The target is an archaeal SIS domain-containing protein: MGKALVATLGAGRGTWGHVARLIATEEWDSILLVSNEWAKEKFAPAKGVEWILLNNRAGFDIIKDTIKEKLPKGEIAISMASGAGKEHMALIAALNETKRTYTIVTLTKNGIKYY

The starting binder is a nanobody, numbered sequentially along its chain: EVQLVESGGGVVQPGGSLRLSCAASGFIFSDLILYWYRQAAGIERELIASIFDDGFKGYVDSVKGRFTISRDNSENTMYLQMNSLRAEDTGLYYCAAIDVKGDDRNMYWGQGTLVTVSS

The two are predicted to dock like this:
């Protein structure tokens, strides 16, 4: 029934508009952002966003396990347009270990697309 | 050598409107994420609206539906249209910017323009 967005939001600010537009373009039942405190303070998200706040001292397995604990129920669409390889790999590992199916969501010139 | 300069503040009655401008110089304007912050007396500066380098906009709940942020890249200027103003909107309004191409996380600030909403 409902669908959830799980997205990374990193320090690379050129991708923030893409993520903000994804949040606004669809009616998400929930939104989980894998990010950091600096981005949370500066990114003005739509309402209903849950945050995972990472720091550089956390090891890969801690990041992965934190994501696993917070993965929403139901249909998951993911975006990794923002962020860096470590949190991208951790998100994919969390999905694989929990056997969750997911789609990839992005914005194209033809609008929002799922893969 | 970089500069953000706000203008358009003033005194207005409740229910009234104002349009603020933020002129930027010394930047590649299209590379900026731009923000409006406001500060009421005795309170920390608060983010109220943002406009991303691709033009997408964000608002906090207290101003959503009443304020509109916009940018004109050809004029190197950001705007804030403020409608249905209330007494609690009184404060010093700051333009701020982050350069998406910069190597650091610096935020650049203007000096502010005063908005007073009083009957």
């Amino acid at each position: 029934m409902g669908k959830a967005l799980v997205a990374t939001l990193g320090a690379g600010r050129g991708t923030w508009g893409h993520v903000a537009r994804l949040i606004a373009t669809e009616e998400w039942d929930s939104i989980l952002l894998v990010s950091n405190e600096w981005a949370k303070e500066k990114f003005a998200p739509a309402k209903g966003v849950e945050w995972i706040l990472l720091n550089n001292r956390a090891g890969f397995d801690i990041i992965k396990d934190t994501i696993k604990e917070k993965l929403p129920k139901g249909e998951i669409a993911i975006s990794m347009a923002s962020g860096a390889g470590k949190e991208h790999m951790a998100l994919i590992a969390a999905l694989n270990e929990t056997k969750r199916t997911y789609t990839i969501v992005t914005l194209t010139k033809n609008g929002i697309k799922y893969y | 050598e970089v500069q953000l300069v706000e203008s358009g503040g003033g005194v207005v009655q409740p229910g009234g409107s104002l349009r603020l401008s933020c002129a930027a110089s010394g930047f590649i304007f299209s590379d900026l994420i731009l923000y409006w912050y406001r500060q009421a007396a005795g309170i920390e500066r608060e983010l109220i609206a943002s406009i991303f380098d691709d033009g997408f906009k964000g608002y906090v709940d207290s101003v959503k539906g009443r304020f509109t942020i916009s940018r004109d890249n050809s004029e190197n200027t950001m705007y804030l249209q403020m409608n249905s103003l209330r007494a609690e909107d009184t404060g010093l309004y700051y333009c701020a910017a982050i350069d998406v191409k910069g190597d650091d996380r610096n935020m650049y600030w203007g000096q502010g323009t005063l908005v007073t909403v009083s009957s």

Every structure and outcome here is a computed prediction, not a lab measurement.

## Valine at 58

Is the binder mutation p.Gly58Val predicted to favour or disfavour binding? It favours binding in the model, and the mutant becomes the running best. Gly58, in CDR2, has no steady contact, whereas valine rests against target Ala44 and Pro45. The added side chain probably helps by covering this small nonpolar patch.

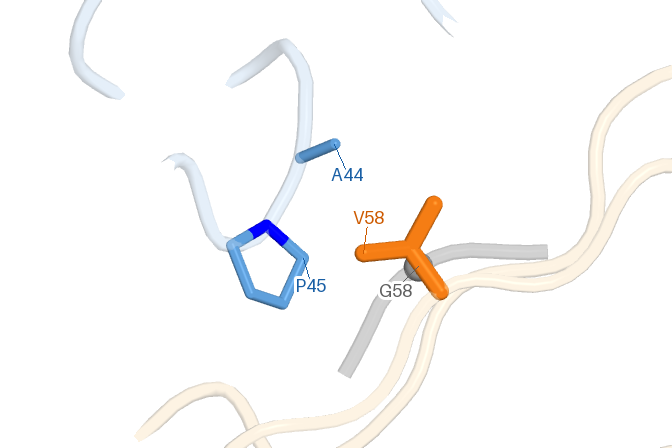
Binder mutation p.Gly58Val, with the old residue in gray, the new in orange, and target Ala44 and Pro45 in blue. Throughout, dashed lines are the polar contacts of just the one model drawn; some don't hold up in repeat predictions, and the text doesn't count them.

## Phenylalanine at 35

What is the expected affinity change for p.Tyr35Phe? A decrease. In CDR1, Tyr35 hydrogen-bonds to the backbone of target Lys42. Phenylalanine keeps the ring but lacks the hydroxyl, and the mutant cannot be placed reliably on the target, which suggests that the bond matters.

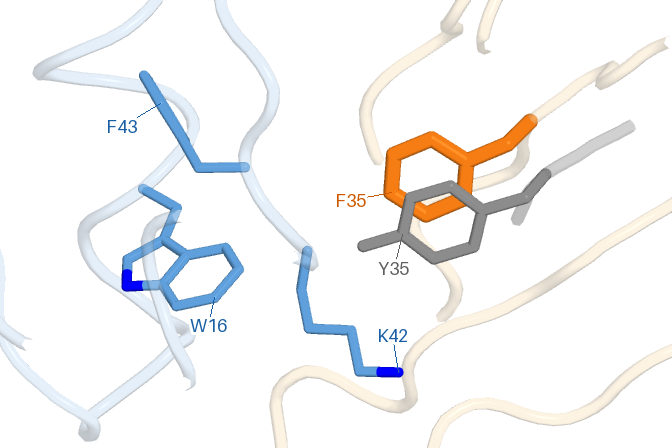
p.Tyr35Phe beside target Trp16, Lys42 and Phe43.

## Glutamine at 98, leucine at 100

Does pairing p.Ile98Gln with p.Val100Leu cost predicted affinity? Yes, it does. In the running best, CDR3's Ile98 lies against target Arg13 and Lys42, and Val100 against target Arg13 and Gly14. The mutant's position is uncertain, and either glutamine's polarity or leucine's extra length could be responsible.

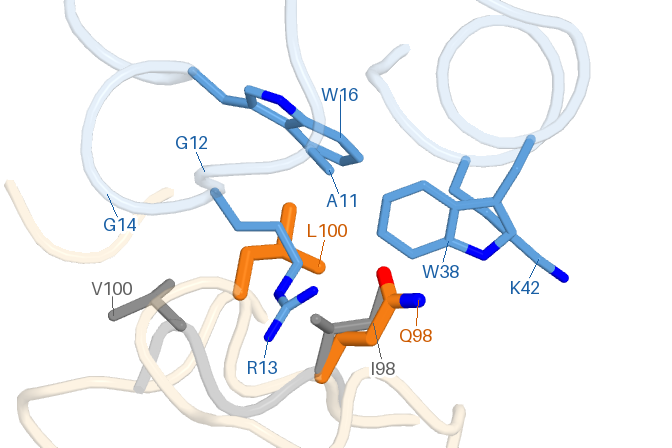
p.Ile98Gln and p.Val100Leu, overlaid on the earlier pose, near target Arg13, Gly14 and Lys42.

## Serine at 52, glutamine at 104

Do p.Phe52Ser and p.Asp104Gln together help or hinder modelled binding? They hinder it severely. CDR2's Phe52 covers target Trp16, Gly17, Ala20, Phe43 and Ala44, while CDR3's Asp104 has a backbone hydrogen bond with target Arg13. No dependable complex emerges for the mutant. Losing the ring is a plausible cause, but the two effects cannot be separated.

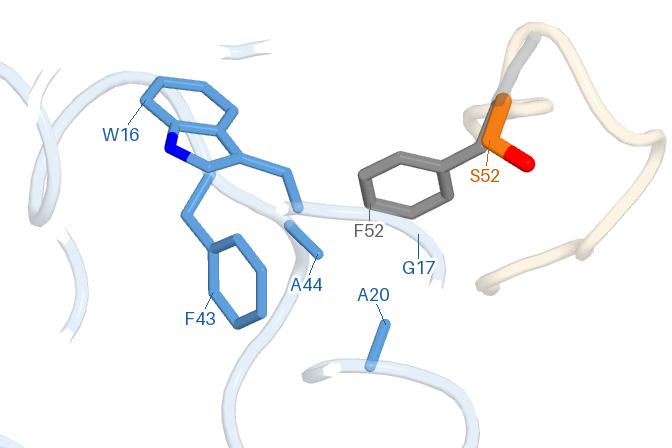
p.Phe52Ser, overlaid on the earlier pose, near target Trp16, Ala20 and Phe43.

## Glycine at 35

How is affinity expected to change with p.Tyr35Gly? It should fall sharply. Glycine gives up both the hydrogen bond to target Lys42 and the ring, leaving the binder's placement unclear. The larger loss than with phenylalanine suggests that the ring contributes too, perhaps by supporting neighbouring binder residues.

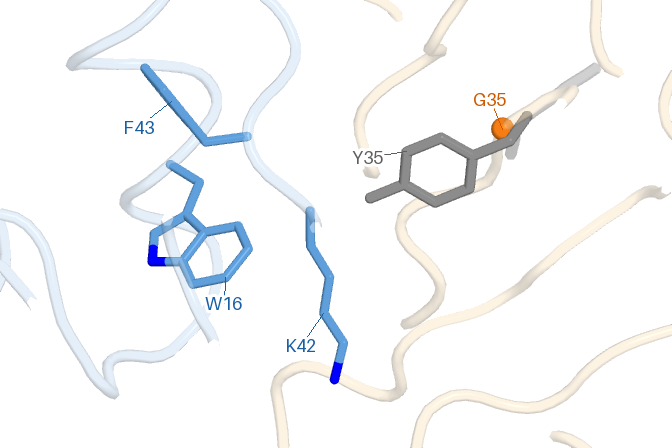
p.Tyr35Gly beside target Trp16, Lys42 and Phe43.

## Threonine at 54

Is p.Asp54Thr predicted to lose affinity? Yes, computed affinity drops. Asp54 in CDR2 forms a salt bridge with target Arg21, while threonine only grazes target Gly17. A neutral side chain cannot replace that charge pairing, which likely explains the loss.

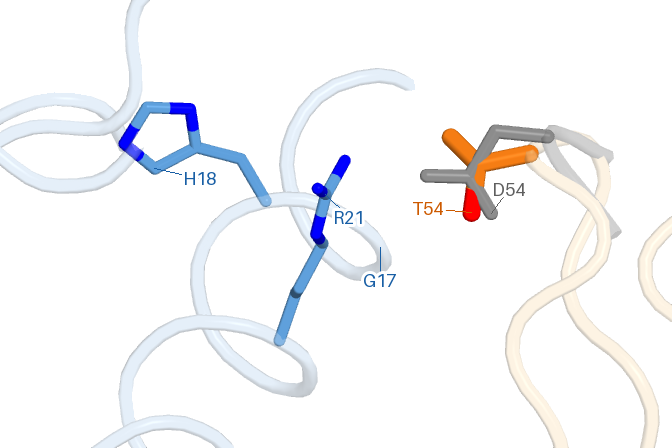
p.Asp54Thr beside target Gly17, His18 and Arg21.

## Leucine at 105

Does p.Arg105Leu favour or disfavour predicted binding? It does neither, so arginine stays. CDR3's Arg105 leans on target Trp38, and leucine keeps that contact while also reaching target Arg13. Elsewhere, binder Ile33 gains contact with that arginine and binder Gly102 loses its backbone hydrogen bond to it. These changes may cancel.

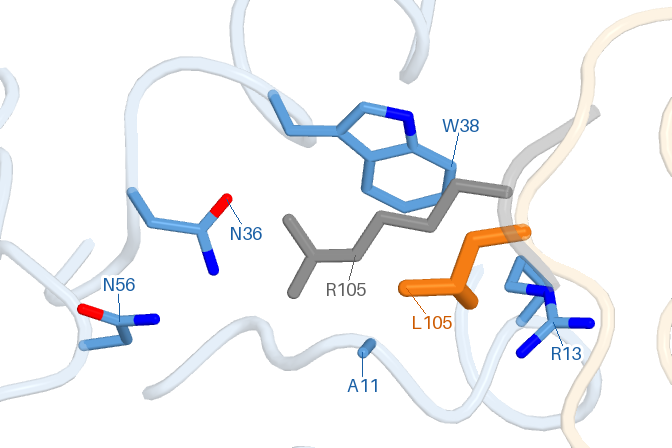
p.Arg105Leu beside target Arg13 and Trp38.

## Methionine at 56, glutamate at 100

What should p.Phe56Met with p.Val100Glu do to affinity? The prediction is a large decrease. Phe56 in CDR2 lies along a target helix at Ala20, Arg21 and Ala24, and binder Val100 meets target Arg13 and Gly14. The mutant has no trustworthy pose. A flexible chain replacing the ring, or a charge replacing valine, could each spoil the packing.

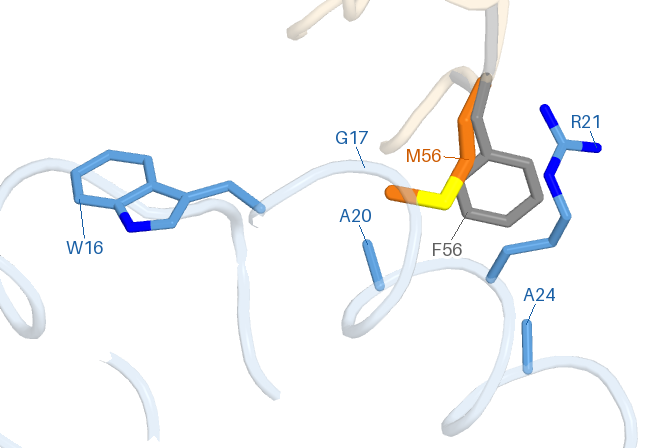
p.Phe56Met, overlaid on the earlier pose, near target Ala20, Arg21 and Ala24.

## Leucine at 52

Does p.Phe52Leu give up modelled affinity? Yes, it does. Phenylalanine spans the patch around target Trp16 and Phe43, but with leucine the model cannot settle on a complex. Being hydrophobic is apparently not enough here, and a flat ring may suit those aromatic neighbours better.

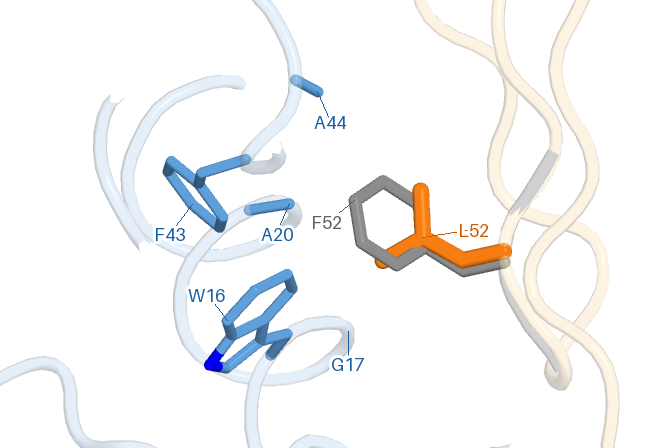
p.Phe52Leu beside target Trp16, Ala20 and Phe43.

## Proline at 105

Is p.Arg105Pro expected to strengthen or weaken binding? It weakens binding in the model. Arginine touches target Trp38, while the mutant is too uncertain for its contacts to be read. Since leucine is tolerated, proline's short reach or constrained backbone is a likelier cause than the lost charge.

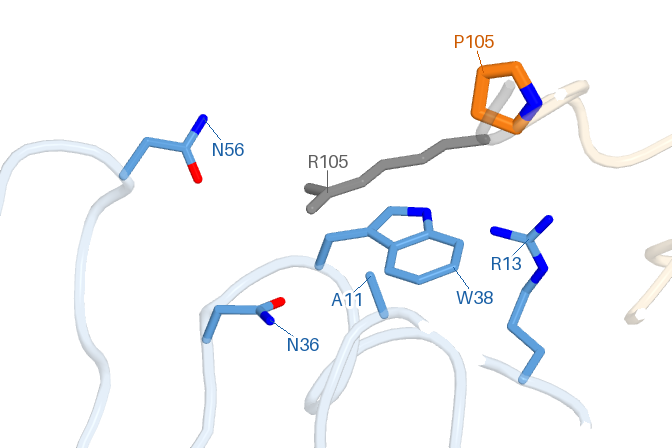
p.Arg105Pro, overlaid on the earlier pose, near target Arg13 and Trp38.

## Tyrosine at 56, glycine at 58

Which way does computed affinity move with p.Phe56Tyr and p.Val58Gly? Steeply down. Glycine removes the side chain that meets target Ala44 and Pro45, and tyrosine adds a hydroxyl to the ring facing target Ala20, Arg21 and Ala24. No convincing arrangement results. Glycine already ranks below valine, but tyrosine's share is unknown.

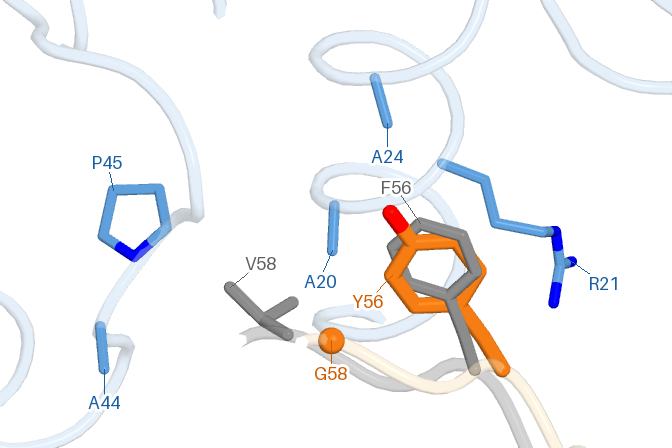
p.Phe56Tyr and p.Val58Gly beside target Ala20, Arg21, Ala24, Ala44 and Pro45.

## Tryptophan at 52, glutamate at 105

Is predicted affinity lost with p.Phe52Trp and p.Arg105Glu? Yes, a great deal. The pair enlarges the ring facing target Trp16 and Phe43 and reverses the charge beside target Trp38. Either could be disruptive, and with the complex unresolved, contacts cannot tell us which.

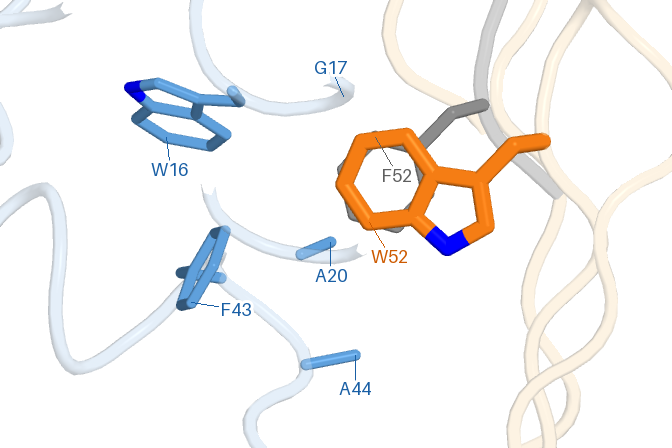
p.Phe52Trp beside target Trp16, Ala20 and Phe43.

## Valine at 56

Does p.Phe56Val work for or against modelled binding? Against it. Phenylalanine reaches target Ala20, Arg21 and Ala24, whereas valine retains only the arginine. It seems too short to cover the flat stretch of helix that the two alanines offer.

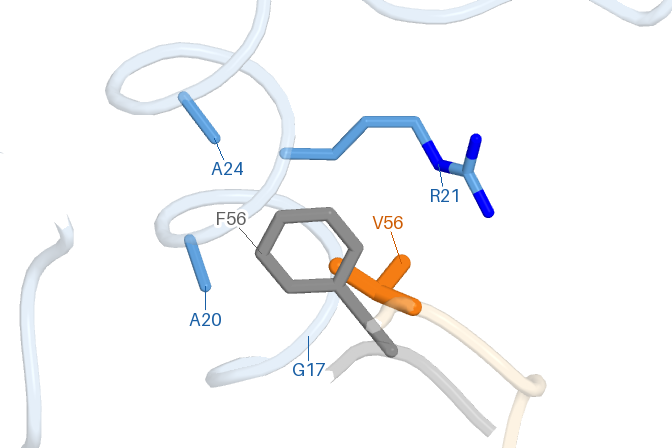
p.Phe56Val beside target Ala20, Arg21 and Ala24.

## Threonine at 58, proline at 99

What affinity change is expected from p.Val58Thr with p.Asp99Pro? An increase, and both enter the running best. Threonine keeps valine's contact with target Ala44 but not Pro45. In CDR3, proline preserves the backbone hydrogen bond with target Arg13, although binder Arg105 now sits near that like charge. The contacts do not explain the gain. Proline may stiffen the loop, but neither mutation is tested alone.

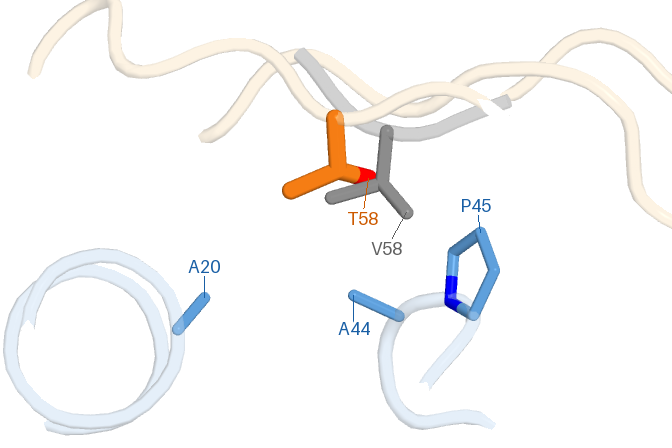
p.Val58Thr beside target Ala20, Ala44 and Pro45.

## Leucine at 50

Does p.Ser50Leu lose predicted affinity? No, it gains, and leucine joins the running best. Ser50 in CDR2 only brushes target Ala44 and Pro45. Leucine sits properly against that alanine, which binder Phe52 no longer contacts. The larger nonpolar side chain probably fills space that serine leaves open.

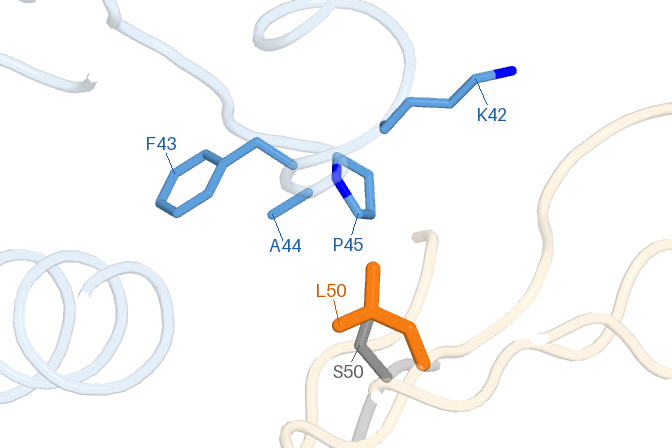
p.Ser50Leu beside target Phe43, Ala44 and Pro45.

## Serine at 102, tryptophan at 105

Do p.Gly102Ser and p.Arg105Trp favour or disfavour computed binding? They strongly disfavour it. Binder Gly102 has a backbone hydrogen bond with target Arg13, and binder Arg105 lies against target Trp38. The mutant's docking is doubtful. Serine might restrict the loop's shape, or tryptophan might crowd the site.

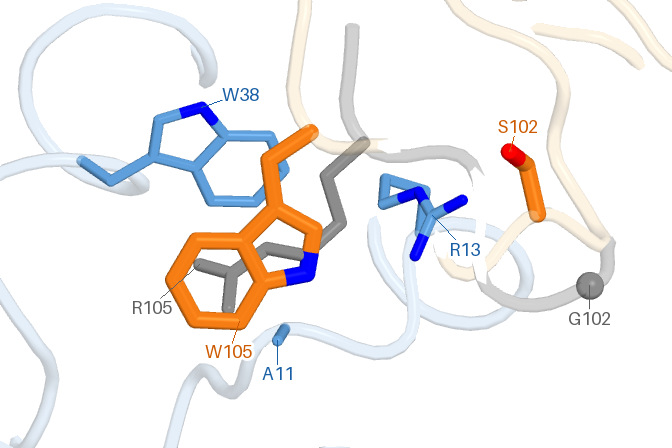
p.Gly102Ser and p.Arg105Trp, overlaid on the earlier pose, near target Ala11, Arg13 and Trp38.

## Histidine at 52, glycine at 105

What happens to expected affinity with p.Phe52His and p.Arg105Gly? It falls a long way. Histidine still meets target Trp16, Gly17 and Phe43 but misses Ala20. Glycine hardly reaches target Arg13 or arginine's packing partner, Trp38. Binder Thr58 picks up contact with target Ala44, while framework Asp61 loses a salt bridge to target Lys47. Thinner packing at either mutated site may contribute.

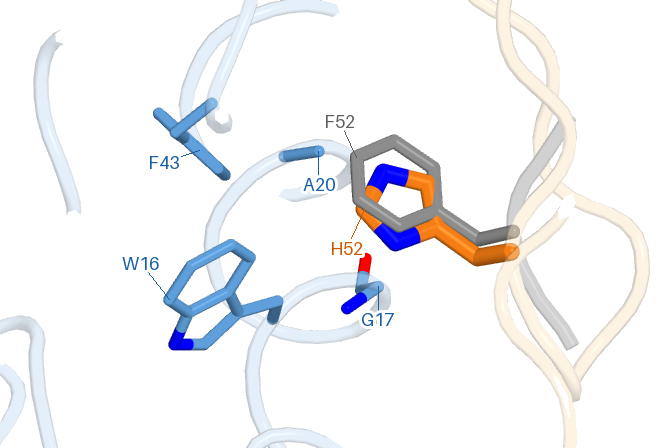
p.Phe52His beside target Trp16, Gly17, Ala20 and Phe43.

## Tryptophan at 52, leucine at 105

Does combining p.Phe52Trp with p.Arg105Leu reduce modelled affinity? Yes, greatly. Tryptophan touches the same target residues as phenylalanine, and leucine keeps target Trp38 while packing against Arg13. However, CDR1's Ile33 loses contact with target Arg13 and Trp16. Leucine alone is neutral in an earlier design, so suspicion falls on tryptophan's bulk, though the background differs.

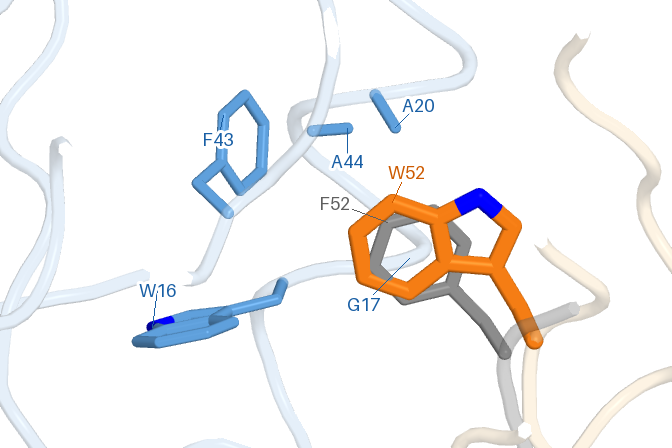
p.Phe52Trp beside target Trp16, Gly17, Ala20 and Phe43.

## Tyrosine at 52

Does p.Phe52Tyr help or hinder predicted binding? Neither, so phenylalanine stays. Tyrosine keeps the ring's contacts, and both it and binder Thr58 gain hydrogen bonds to the backbone of target Ala44. The salt bridge between binder Asp61 and target Lys47 disappears, possibly offsetting them.

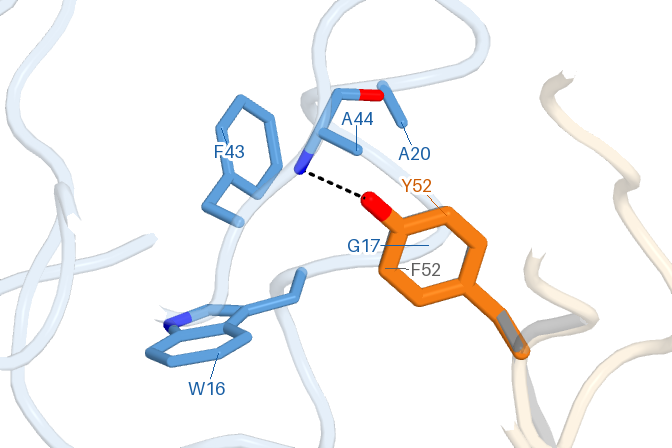
p.Phe52Tyr beside target Trp16, Phe43 and Ala44.

## What this target wants

The best design of the series is: EVQLVESGGGVVQPGGSLRLSCAASGFIFSDLILYWYRQAAGIERELIALIFDDGFKTYVDSVKGRFTISRDNSENTMYLQMNSLRAEDTGLYYCAAIPVKGDDRNMYWGQGTLVTVSS

It carries p.Ser50Leu, p.Gly58Thr and p.Asp99Pro and ranks far above the start, with moderate confidence in its predicted interface.

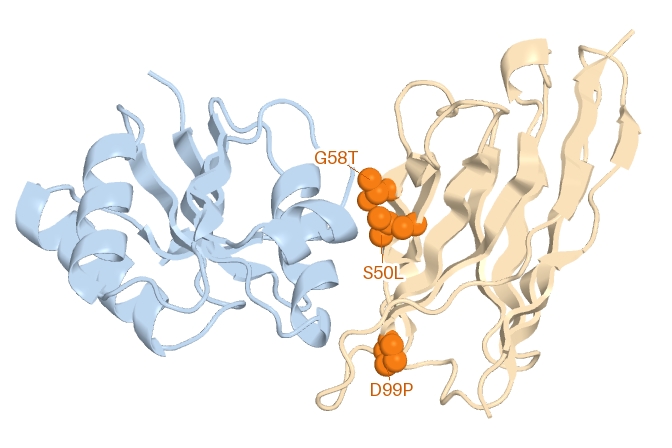
The final complex, with the target in pale blue, the binder in pale orange and side chains that differ from the start as orange spheres.

The predictions favour phenylalanine or tyrosine at binder position 52, against target Trp16, Gly17, Ala20 and Phe43, and phenylalanine at 56, along target Ala20, Arg21 and Ala24. Two polar links accompany these rings: binder Tyr35 to the backbone of target Lys42, and binder Asp54 to target Arg21. Near target Ala44, the binder does better with leucine at 50 and a small branched side chain at 58, either valine or, alongside Pro99, threonine.

In CDR3, the favoured arrangement surrounds target Arg13 with nonpolar Ile98 and Val100 and with backbone hydrogen bonds at 99, 102 and 104. Either arginine or leucine at 105 can cover target Trp38.

The predictions argue against leucine at 52, valine at 56, proline at 105, trimming Tyr35 and replacing Asp54's charge with threonine. Serine, histidine and tryptophan at 52 also look risky, although each appears only alongside a second mutation.